# Design review: an antibody Fv against a plasmid stabilization system protein

The starting design was an antibody Fv modeled against a plasmid stabilization system protein from Alphaproteobacteria, sitting mainly across the target's first helix.

Target: MRRAKVVYRPEALGDLRQIYLDIADMSKSNVTANRFVKRIMARCRKIGDAPNGGRPRDDLSPGLRIVPFEHSAVIAYHVTEAVEIVNIFYGGRNYEALFRVGDDQ

Starting design: VH: QVQLVQSGAEVKKPGASVKVSCKASGYTFTSYPINWMRQAPGQGLEWMGWILPKTGNAKYADKFQGRVTFTLDTSISTAYMELSRLRSDDTAVYYCARLWPGGDDVEEYWGQGTLVTVSS VL: DVVMTQSPLSLPVTLGQPASISCRSSQSIDDEDDLNFLHWYLQKPGQSPQLLIYKISDRASGVPDRFSGSGSGTDFTLKISRVEAEDVGVYYCMQLGLLNFTFGQGTKLEIK

Predicted structure:
């Protein structure tokens, strides 16, 4: 099976930076925060092994797919010529509202 | 067109603080981090940290932790860097930049630089 | 933190001759690693730095093909096949991670 290239939108990289800051603050450990972010990014790379494996959410945005991560985060992505990571949501946030507002953009 | 425009040169005495502004235009301010760098006369570039305009949260390089603070005014798309307890070796040109974040579009934009001179 | 070490720090070159700049990192950099990138910047006299090479070997838009980057692990090289007058300036390698960024000391290229 051909593995798809995985790329990140600026918003997704910003999400990862914010997740790092949140975990470092909560755990009082930069090491813990760094390891968590690295595990999320490893999961993002594995989406490329089966790009259509994530749950479709065309109801939120055309072509959107999601993958849960460790019951604590949701990885949102599109599949085009590559897997494009759109956002990464942490901590059970109501991420669906963000897509309904952003869908009009 | 994307632009980052910084405040003008400053002369300070040791022990004072300086606050440099960086006004962004031509893009969605909240989508990209703002990075701060400095360059002492005849020396290389140093990364000072970044701030996320979406949340106002920042990460500082270890060397500057405790002396530097990044802030924002999102209503005017402006980032600020404040450096306290200035020493003569803080004399440098300070830059803000929107660096390439690792996505599809390889674009970077740097401010023009702000000379801060610290002298007794 | 990653430490980036450049050599030489001063590089006088005759017009039309090749030039080579070395950069060594204290930790391995792999361009397949989502967290680490190795870039090269050129700062021309009186200007802000500009991206020259990204991800070890990819040329930024508008960069002539006489510039090439190579390397892996901890050892990286920028080469200019034939130096032109417009190439004068200070060259920096930079490690760009998701969380921290680190510049090398810079290599000042001058025409002798």
């Amino acid at each position: 099976m051909r593995r798809a290239k995985v790329v990140y939108r600026p918003e997704a990289l910003g999400d990862l930076r914010q997740i790092y800051l949140d975990i470092a603050d909560m755990s009082k450990s930069n090491v813990t925060a760094n390891r968590f972010v690295k595990r999320i990014m490893a999961r993002c790379r594995k989406i490329g092994d089966a790009p259509n494996g994530g749950r479709p959410r065309d109801d939120l945005s055309p072509g959107l797919r999601i993958v849960p991560f460790e019951h604590s985060a949701v990885i949102a992505y599109h599949v085009t010529e590559a897997v494009e990571i759109v956002n990464i949501f942490y901590g059970g946030r109501n991420y669906e509202a963000l897509f309904r507002v952003g869908d009009d953009q | 067109q994307v632009q980052l425009v910084q405040s003008g040169a400053e002369v300070k005495k040791p022990g004072a603080s300086v606050k440099v502004s960086c006004k962004a235009s031509g893009y969605t301010f909240t989508s990209y981090p703002i990075n701060w760098m400095r360059q002492a006369p005849g020396q290389g570039l140093e990364w000072m940290g970044w701030i996320l305009p979406k949340t106002g949260n920042a990460k500082y390089a270890d060397k500057f932790q405790g002396r530097v603070t990044f802030t924002l005014d999102t209503s005017i798309s402006t980032a600020y860097m404040e450096l306290s307890r200035l020493r003569s070796d803080d004399t440098a040109v300070y830059y803000c930049a929107r660096l390439w974040p690792g996505g599809d579009d390889v674009e970077e934009y740097w401010g023009q630089g702000t000379l801060v001179t610290v002298s007794s | 933190d990653v430490v980036m070490t450049q050599s030489p720090l001063s590089l006088p070159v005759t017009l039309g001759q090749p030039a080579s700049i070395s950069c060594r990192s204290s930790q391995s950099i792999d361009d397949e690693d989502d967290l680490n990138f190795l870039h090269w910047y050129l700062q021309k006299p009186g200007q802000s730095p500009q991206l020259l090479i990204y991800k070890i070997s990819d040329r930024a838009s508008g960069v002539p093909d006489r510039f090439s980057g190579s390397g892996s692990g901890t050892d990286f090289t920028l080469k200019i096949s034939r130096v032109e007058a417009e190439d004068v300036g200070v060259y920096y390698c930079m490690q760009l991670g998701l969380l921290n960024f680190t510049f090398g000391q810079g290599t000042k290229l001058e025409i002798k």

Binder residues carry HC (heavy chain) or LC (light chain), unprefixed residues are the target's, and numbering is sequential along each chain.

CDR-H1 met target P10, E11 and R17. In CDR-H2, HC W50 and HC L52 covered R17, Q18 and L21, HC K54 paired with D15, and HC T55 and HC N57 hydrogen-bonded to Q18. CDR-H3 placed HC P101 against P10 and L13, and HC D104 near E84. CDR-L1 reached M41 and R45, while CDR-L3 lay along L13, L16, R17 and Y20.

Every complex here was modeled, and every binding outcome is a prediction from those models, not a measurement.

## Round 1: HC L52→W

HC L52→W came out far behind the starting baseline in the prediction. The leucine had rested against target R17 and Q18, whereas the tryptophan variant could not be placed reliably. An indole may be too bulky this close to the helix, but there were no dependable new contacts to confirm that.

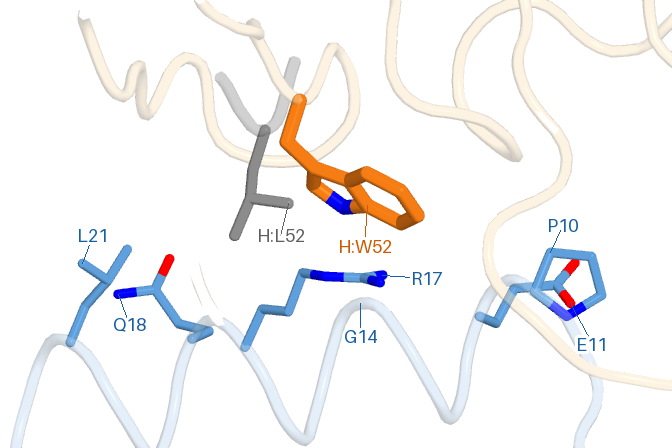
HC L52→W near target G14, R17, Q18 and L21, with the old side chain gray, the new one orange and target residues blue. These views use one predicted model apiece and draw its polar contacts as dashes; a bond that most other predictions lack is treated as absent in the text.

## Round 2: HC W50→Y + HC G102→W

The prediction put HC W50→Y + HC G102→W behind the baseline. HC W50 had spanned target R17 and L21, and the smaller tyrosine kept only R17. HC G102 had grazed Y8 and L13, while its replacement leaned on L13 and R17. Lost coverage of L21 or crowding in CDR-H3 could each have been responsible.

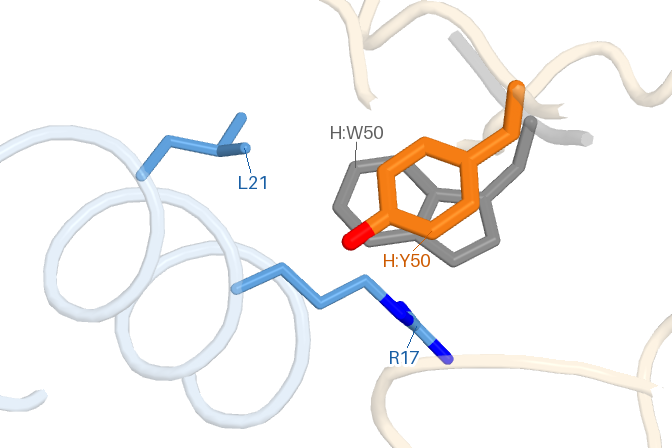
HC W50→Y beside target R17 and L21.

## Round 3: HC N57→T + HC A58→I

With HC N57→T + HC A58→I, the design fell behind in the prediction. Threonine preserved the hydrogen bond and packing with target Q18, while isoleucine lost alanine's faint touch on L21. Elsewhere, LC D33 gained a salt bridge to K38, but HC L52 left Q18 and HC P101 left L13. Looser heavy-chain packing may have outweighed the light-chain gains.

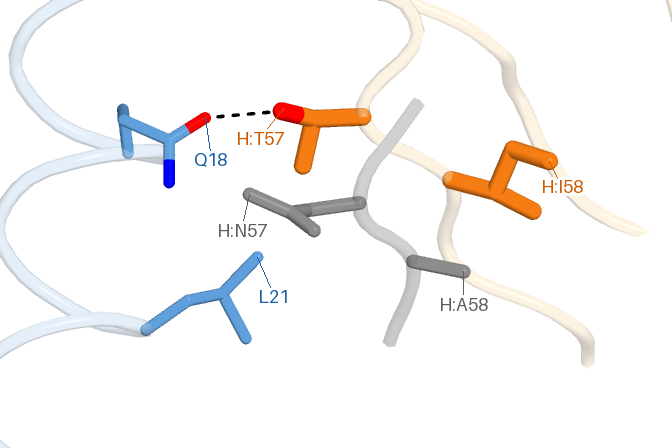
HC N57→T + HC A58→I with target Q18 and L21.

## Round 4: HC L52→V + HC G102→Y

HC L52→V + HC G102→Y trailed the baseline by a wide predicted margin. The shorter valine only skimmed target P10 and R17, giving up leucine's fit against R17 and Q18. Tyrosine settled against Y8 and L13, but the pose shifted: HC Y32 lost P10, HC W50 lost L21, and HC T55 lost its hydrogen bond to Q18. The new packing apparently could not compensate.

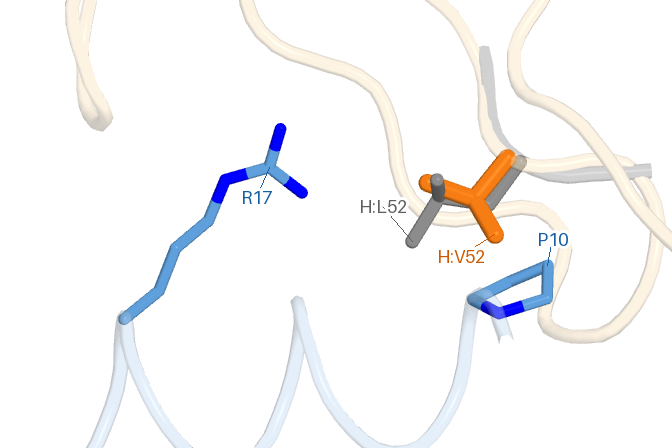
HC L52→V near target P10 and R17, with the old binder laid onto the new pose.

## Round 5: HC G103→W

HC G103→W came out about level in the prediction and was not kept. Glycine had scarcely reached target Y8, and tryptophan lay against both V7 and Y8. There seemed to be room for a large ring, though filling it brought no predicted advantage.

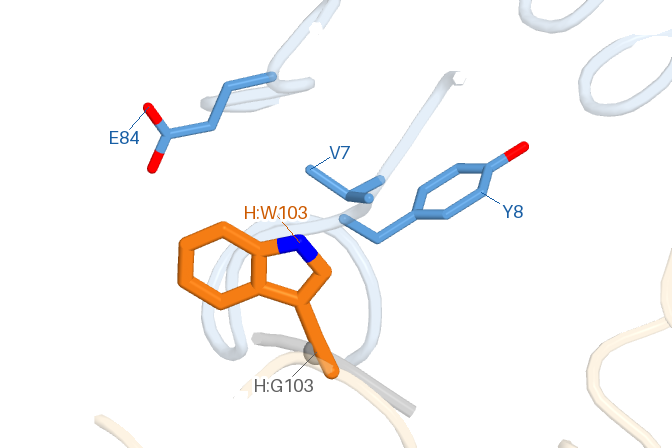
HC G103→W with target V7, Y8 and E84.

## Round 6: HC Y32→V + LC G97→L

The pair HC Y32→V + LC G97→L finished behind in the prediction. Valine lost the contact that the tyrosine ring had made with target P10, and LC position 97 had no stable partner before or after. Its neighbor LC L98 gained N34 but lost L16 and its backbone hydrogen bond to R17. Either the missing ring or the disturbed CDR-L3 could explain the result.

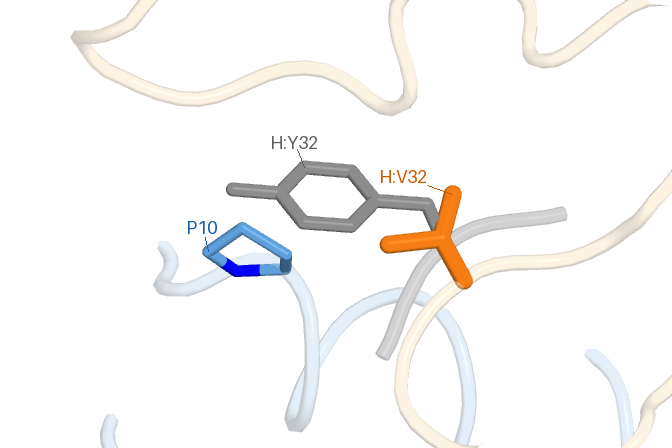
HC Y32→V beside target P10.

## Round 7: HC P33→E + LC L99→N

HC P33→E + LC L99→N roughly tied with the baseline in the prediction, and neither was retained. Glutamate kept proline's contact with target R17 and added a salt bridge, while asparagine stayed against Y20 and added a hydrogen bond. Meanwhile, LC L98 traded its packing against L16 and R17 for Y20 and V37. That exchange, or the cost of burying polar groups, may have canceled the gains.

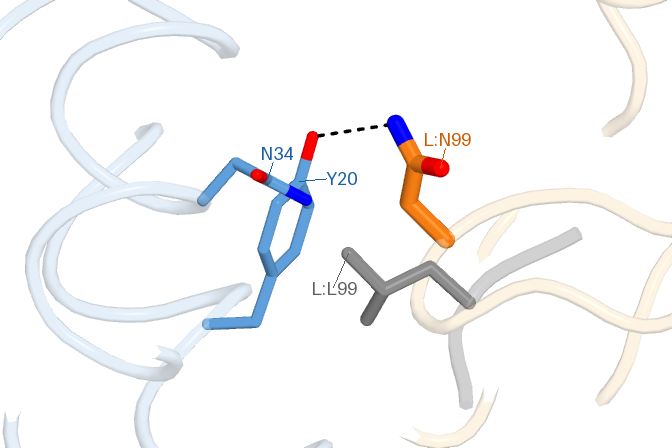
LC L99→N with target Y20 and N34.

## Round 8: HC D104→L + LC G97→S

HC D104→L + LC G97→S came out ahead in the prediction and became the baseline. The aspartate had sat close to another negative charge, target E84. Leucine removed that pairing and made a hydrophobic contact with V7. LC S97, like the glycine before it, had no lasting target contact, so the leucine is the likelier contributor, although it was not tested alone.

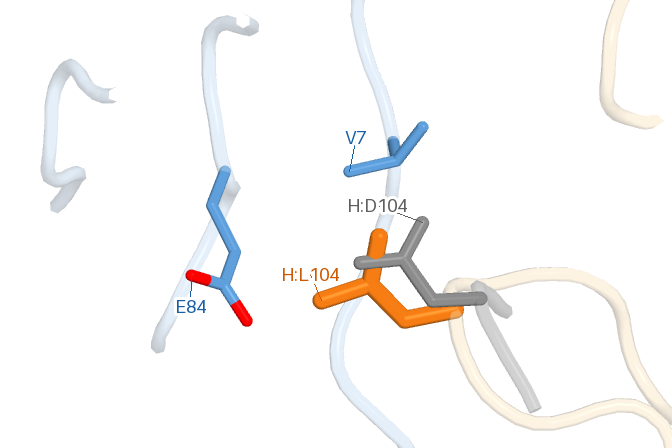
HC D104→L with target V7 and E84.

## Round 9: HC T30→R + HC L52→D

The prediction placed HC T30→R + HC L52→D far behind the new baseline. Arginine lost threonine's marginal contact with target E11. Aspartate exchanged leucine's packing for a salt bridge to R17, while HC W50 came away from L21 and HC T55 from Q18. A charge pair was probably a poor substitute for the nonpolar shape that helped seat CDR-H2, though the arginine's share is unknown.

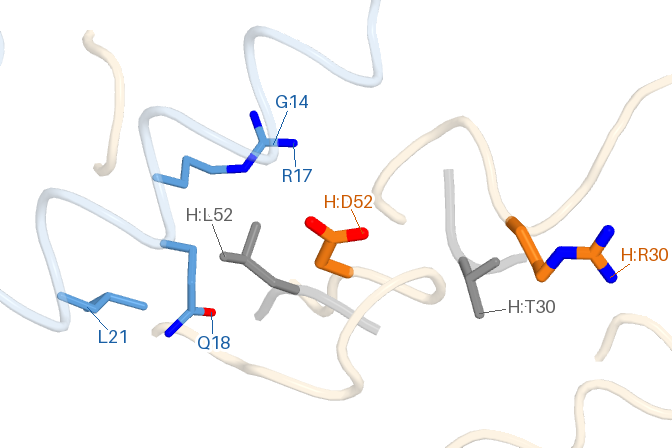
HC L52→D + HC T30→R with target G14, R17, Q18 and L21.

## Round 10: HC Y32→F + LC L35→V

HC Y32→F + LC L35→V landed behind in the prediction. Phenylalanine still met target P10, and valine still met Y8 and M41. LC E32 even gained a salt bridge to R45, so the contacts do not explain the decline.

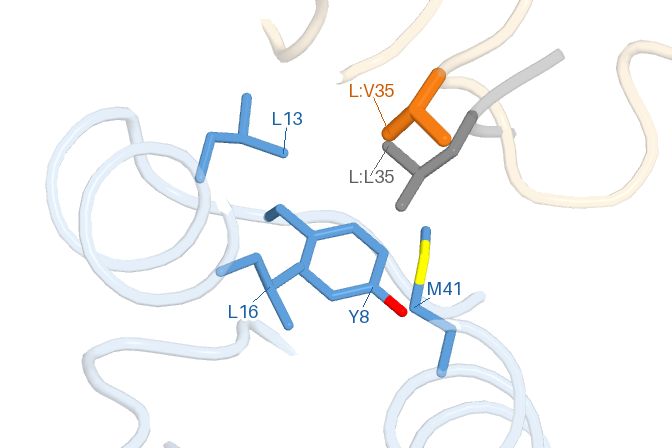
LC L35→V among target Y8, L13, L16 and M41.

## Round 11: HC A58→V

On its own, HC A58→V dropped far behind in the prediction. Both side chains merely brushed target L21, but the neighbors changed: HC W50 lost L21, and HC L52 and HC T55 no longer lay against Q18. A branched side chain may distort CDR-H2 here, which would also fit the isoleucine in round 3.

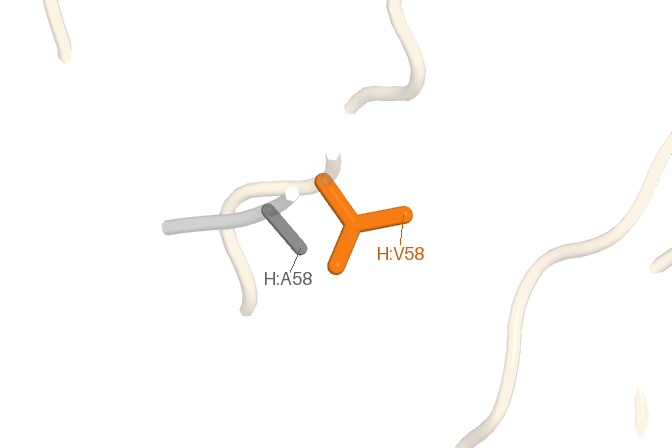
HC A58→V, with no target residue close enough to be drawn.

## Round 12: HC P101→E

HC P101→E moved the design ahead in the prediction and was carried forward. Glutamate maintained proline's contact with target L13 and added a salt bridge to R17, while HC L104 gained contact with E81 and E84. Glutamate plausibly suits this spot because its methylenes can rest on the leucine as its carboxylate reaches the arginine.

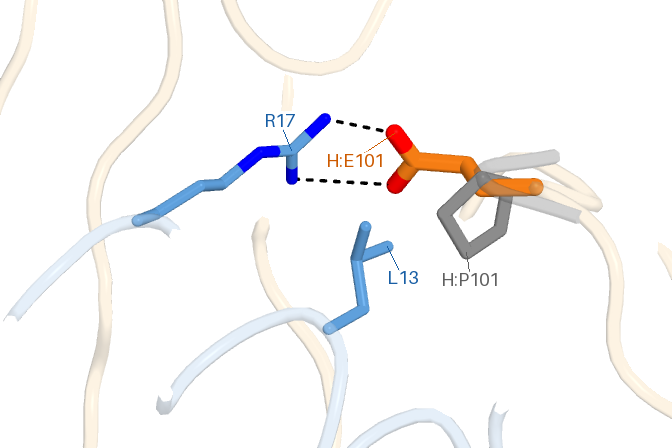
HC P101→E with target L13 and R17.

## Round 13: LC K55→Q

LC K55→Q left the prediction essentially unchanged, so the lysine stayed. It had sat near the like-charged target K5, which glutamine hardly touched. The repulsion may have mattered little because flexible lysines can turn toward solvent.

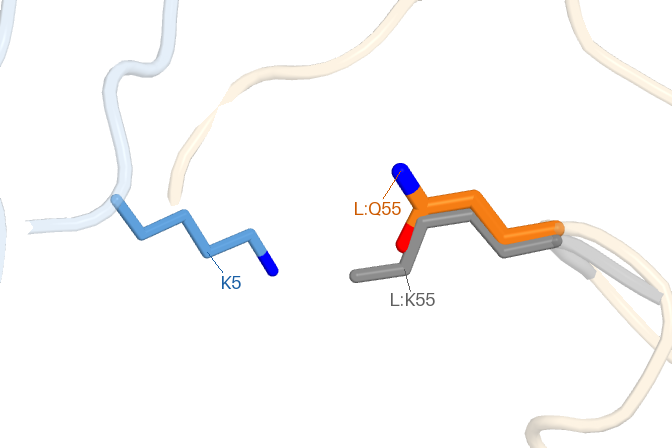
LC K55→Q near target K5.

## Round 14: HC T55→N + HC G102→F

Together, HC T55→N + HC G102→F ended far behind in the prediction. Asparagine kept the hydrogen bond to target Q18 but not threonine's packing, and HC N57 also lost its packing there. Phenylalanine reached L13, whereas glycine had only skirted V7 and Y8, and HC L104 lost E84. A looser fit around Q18, a crowded CDR-H3 or both may have been the cause.

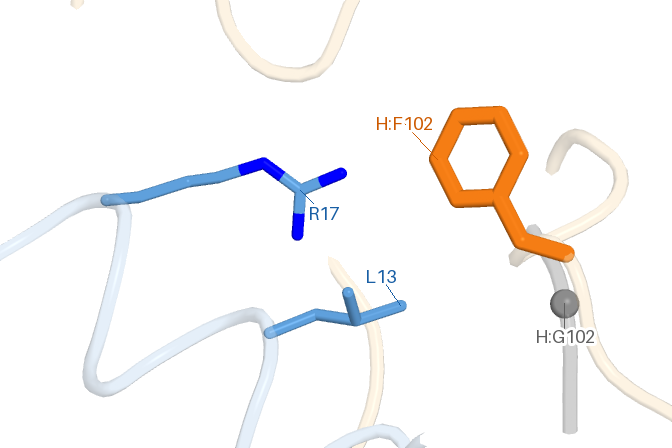
HC G102→F with target L13 and R17.

## Round 15: HC P33→S + HC N57→G

HC P33→S + HC N57→G pulled ahead in the prediction, and both were kept. In this baseline the proline made only glancing contact with target P10 and R17, and serine supplied a hydrogen bond to R17. Glycine surrendered asparagine's hydrogen bond and packing with Q18, just grazing Q18 and L21. The serine's bond or added backbone freedom may have repaid that loss, but the two were not separated.

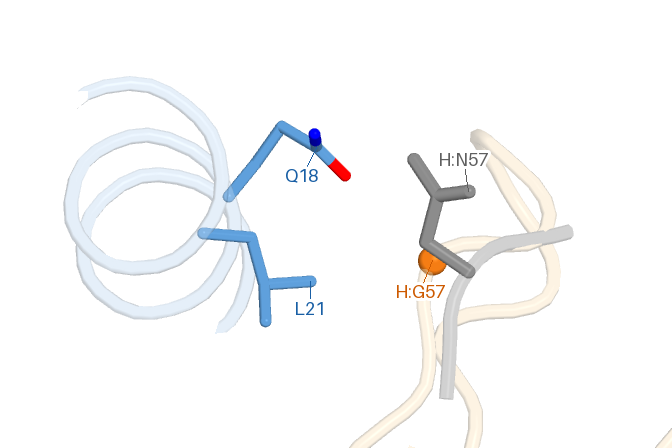
HC N57→G near target Q18 and L21.

## The final design

The round 15 variant was the best of the series, far ahead of the start in the prediction and with a confidently modeled interface. It carried HC P33→S + HC N57→G + HC P101→E + HC D104→L + LC G97→S.

Final design: VH: QVQLVQSGAEVKKPGASVKVSCKASGYTFTSYSINWMRQAPGQGLEWMGWILPKTGGAKYADKFQGRVTFTLDTSISTAYMELSRLRSDDTAVYYCARLWEGGLDVEEYWGQGTLVTVSS VL: DVVMTQSPLSLPVTLGQPASISCRSSQSIDDEDDLNFLHWYLQKPGQSPQLLIYKISDRASGVPDRFSGSGSGTDFTLKISRVEAEDVGVYYCMQLSLLNFTFGQGTKLEIK

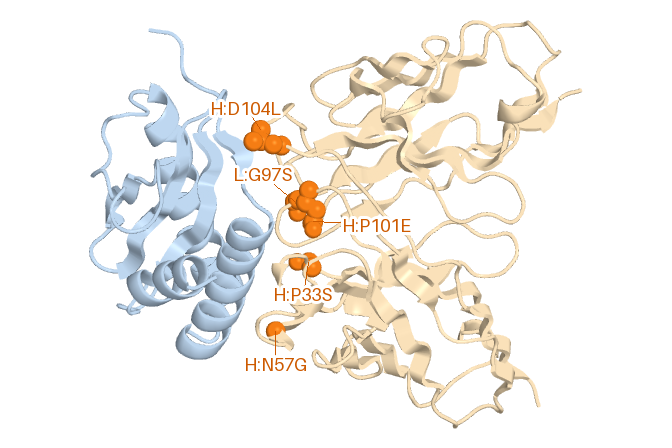
The final complex, with the target pale blue, the binder pale orange and side chains that differ from the start as orange spheres.

## What this target wants from a binder

The predictions favored giving target R17 polar partners while preserving the packing around it. Glutamate at HC 101, serine at HC 33 and the backbone of LC L98 supplied those partners, with only the glutamate's benefit shown in isolation. A large aromatic at HC 50, leucine at HC 52 and threonine at HC 55 covered R17, Q18 and L21.

Around that center, the favored designs kept tyrosine at HC 32 against P10 and leucines at LC 35, LC 98 and LC 99 along Y8, L13, L16, Y20 and M41. They had a hydrophobic residue instead of an acid at HC 104, near V7 and E84. Lysine at HC 54 matched D15, and CDR-L1 acids matched R45.

The predictions argued against replacing HC L52 or putting a branched residue at HC 58. Aromatics at HC 102 also fell behind, though always alongside another mutation. Added contacts tended not to help when CDR-H2 lost its seat on the helix.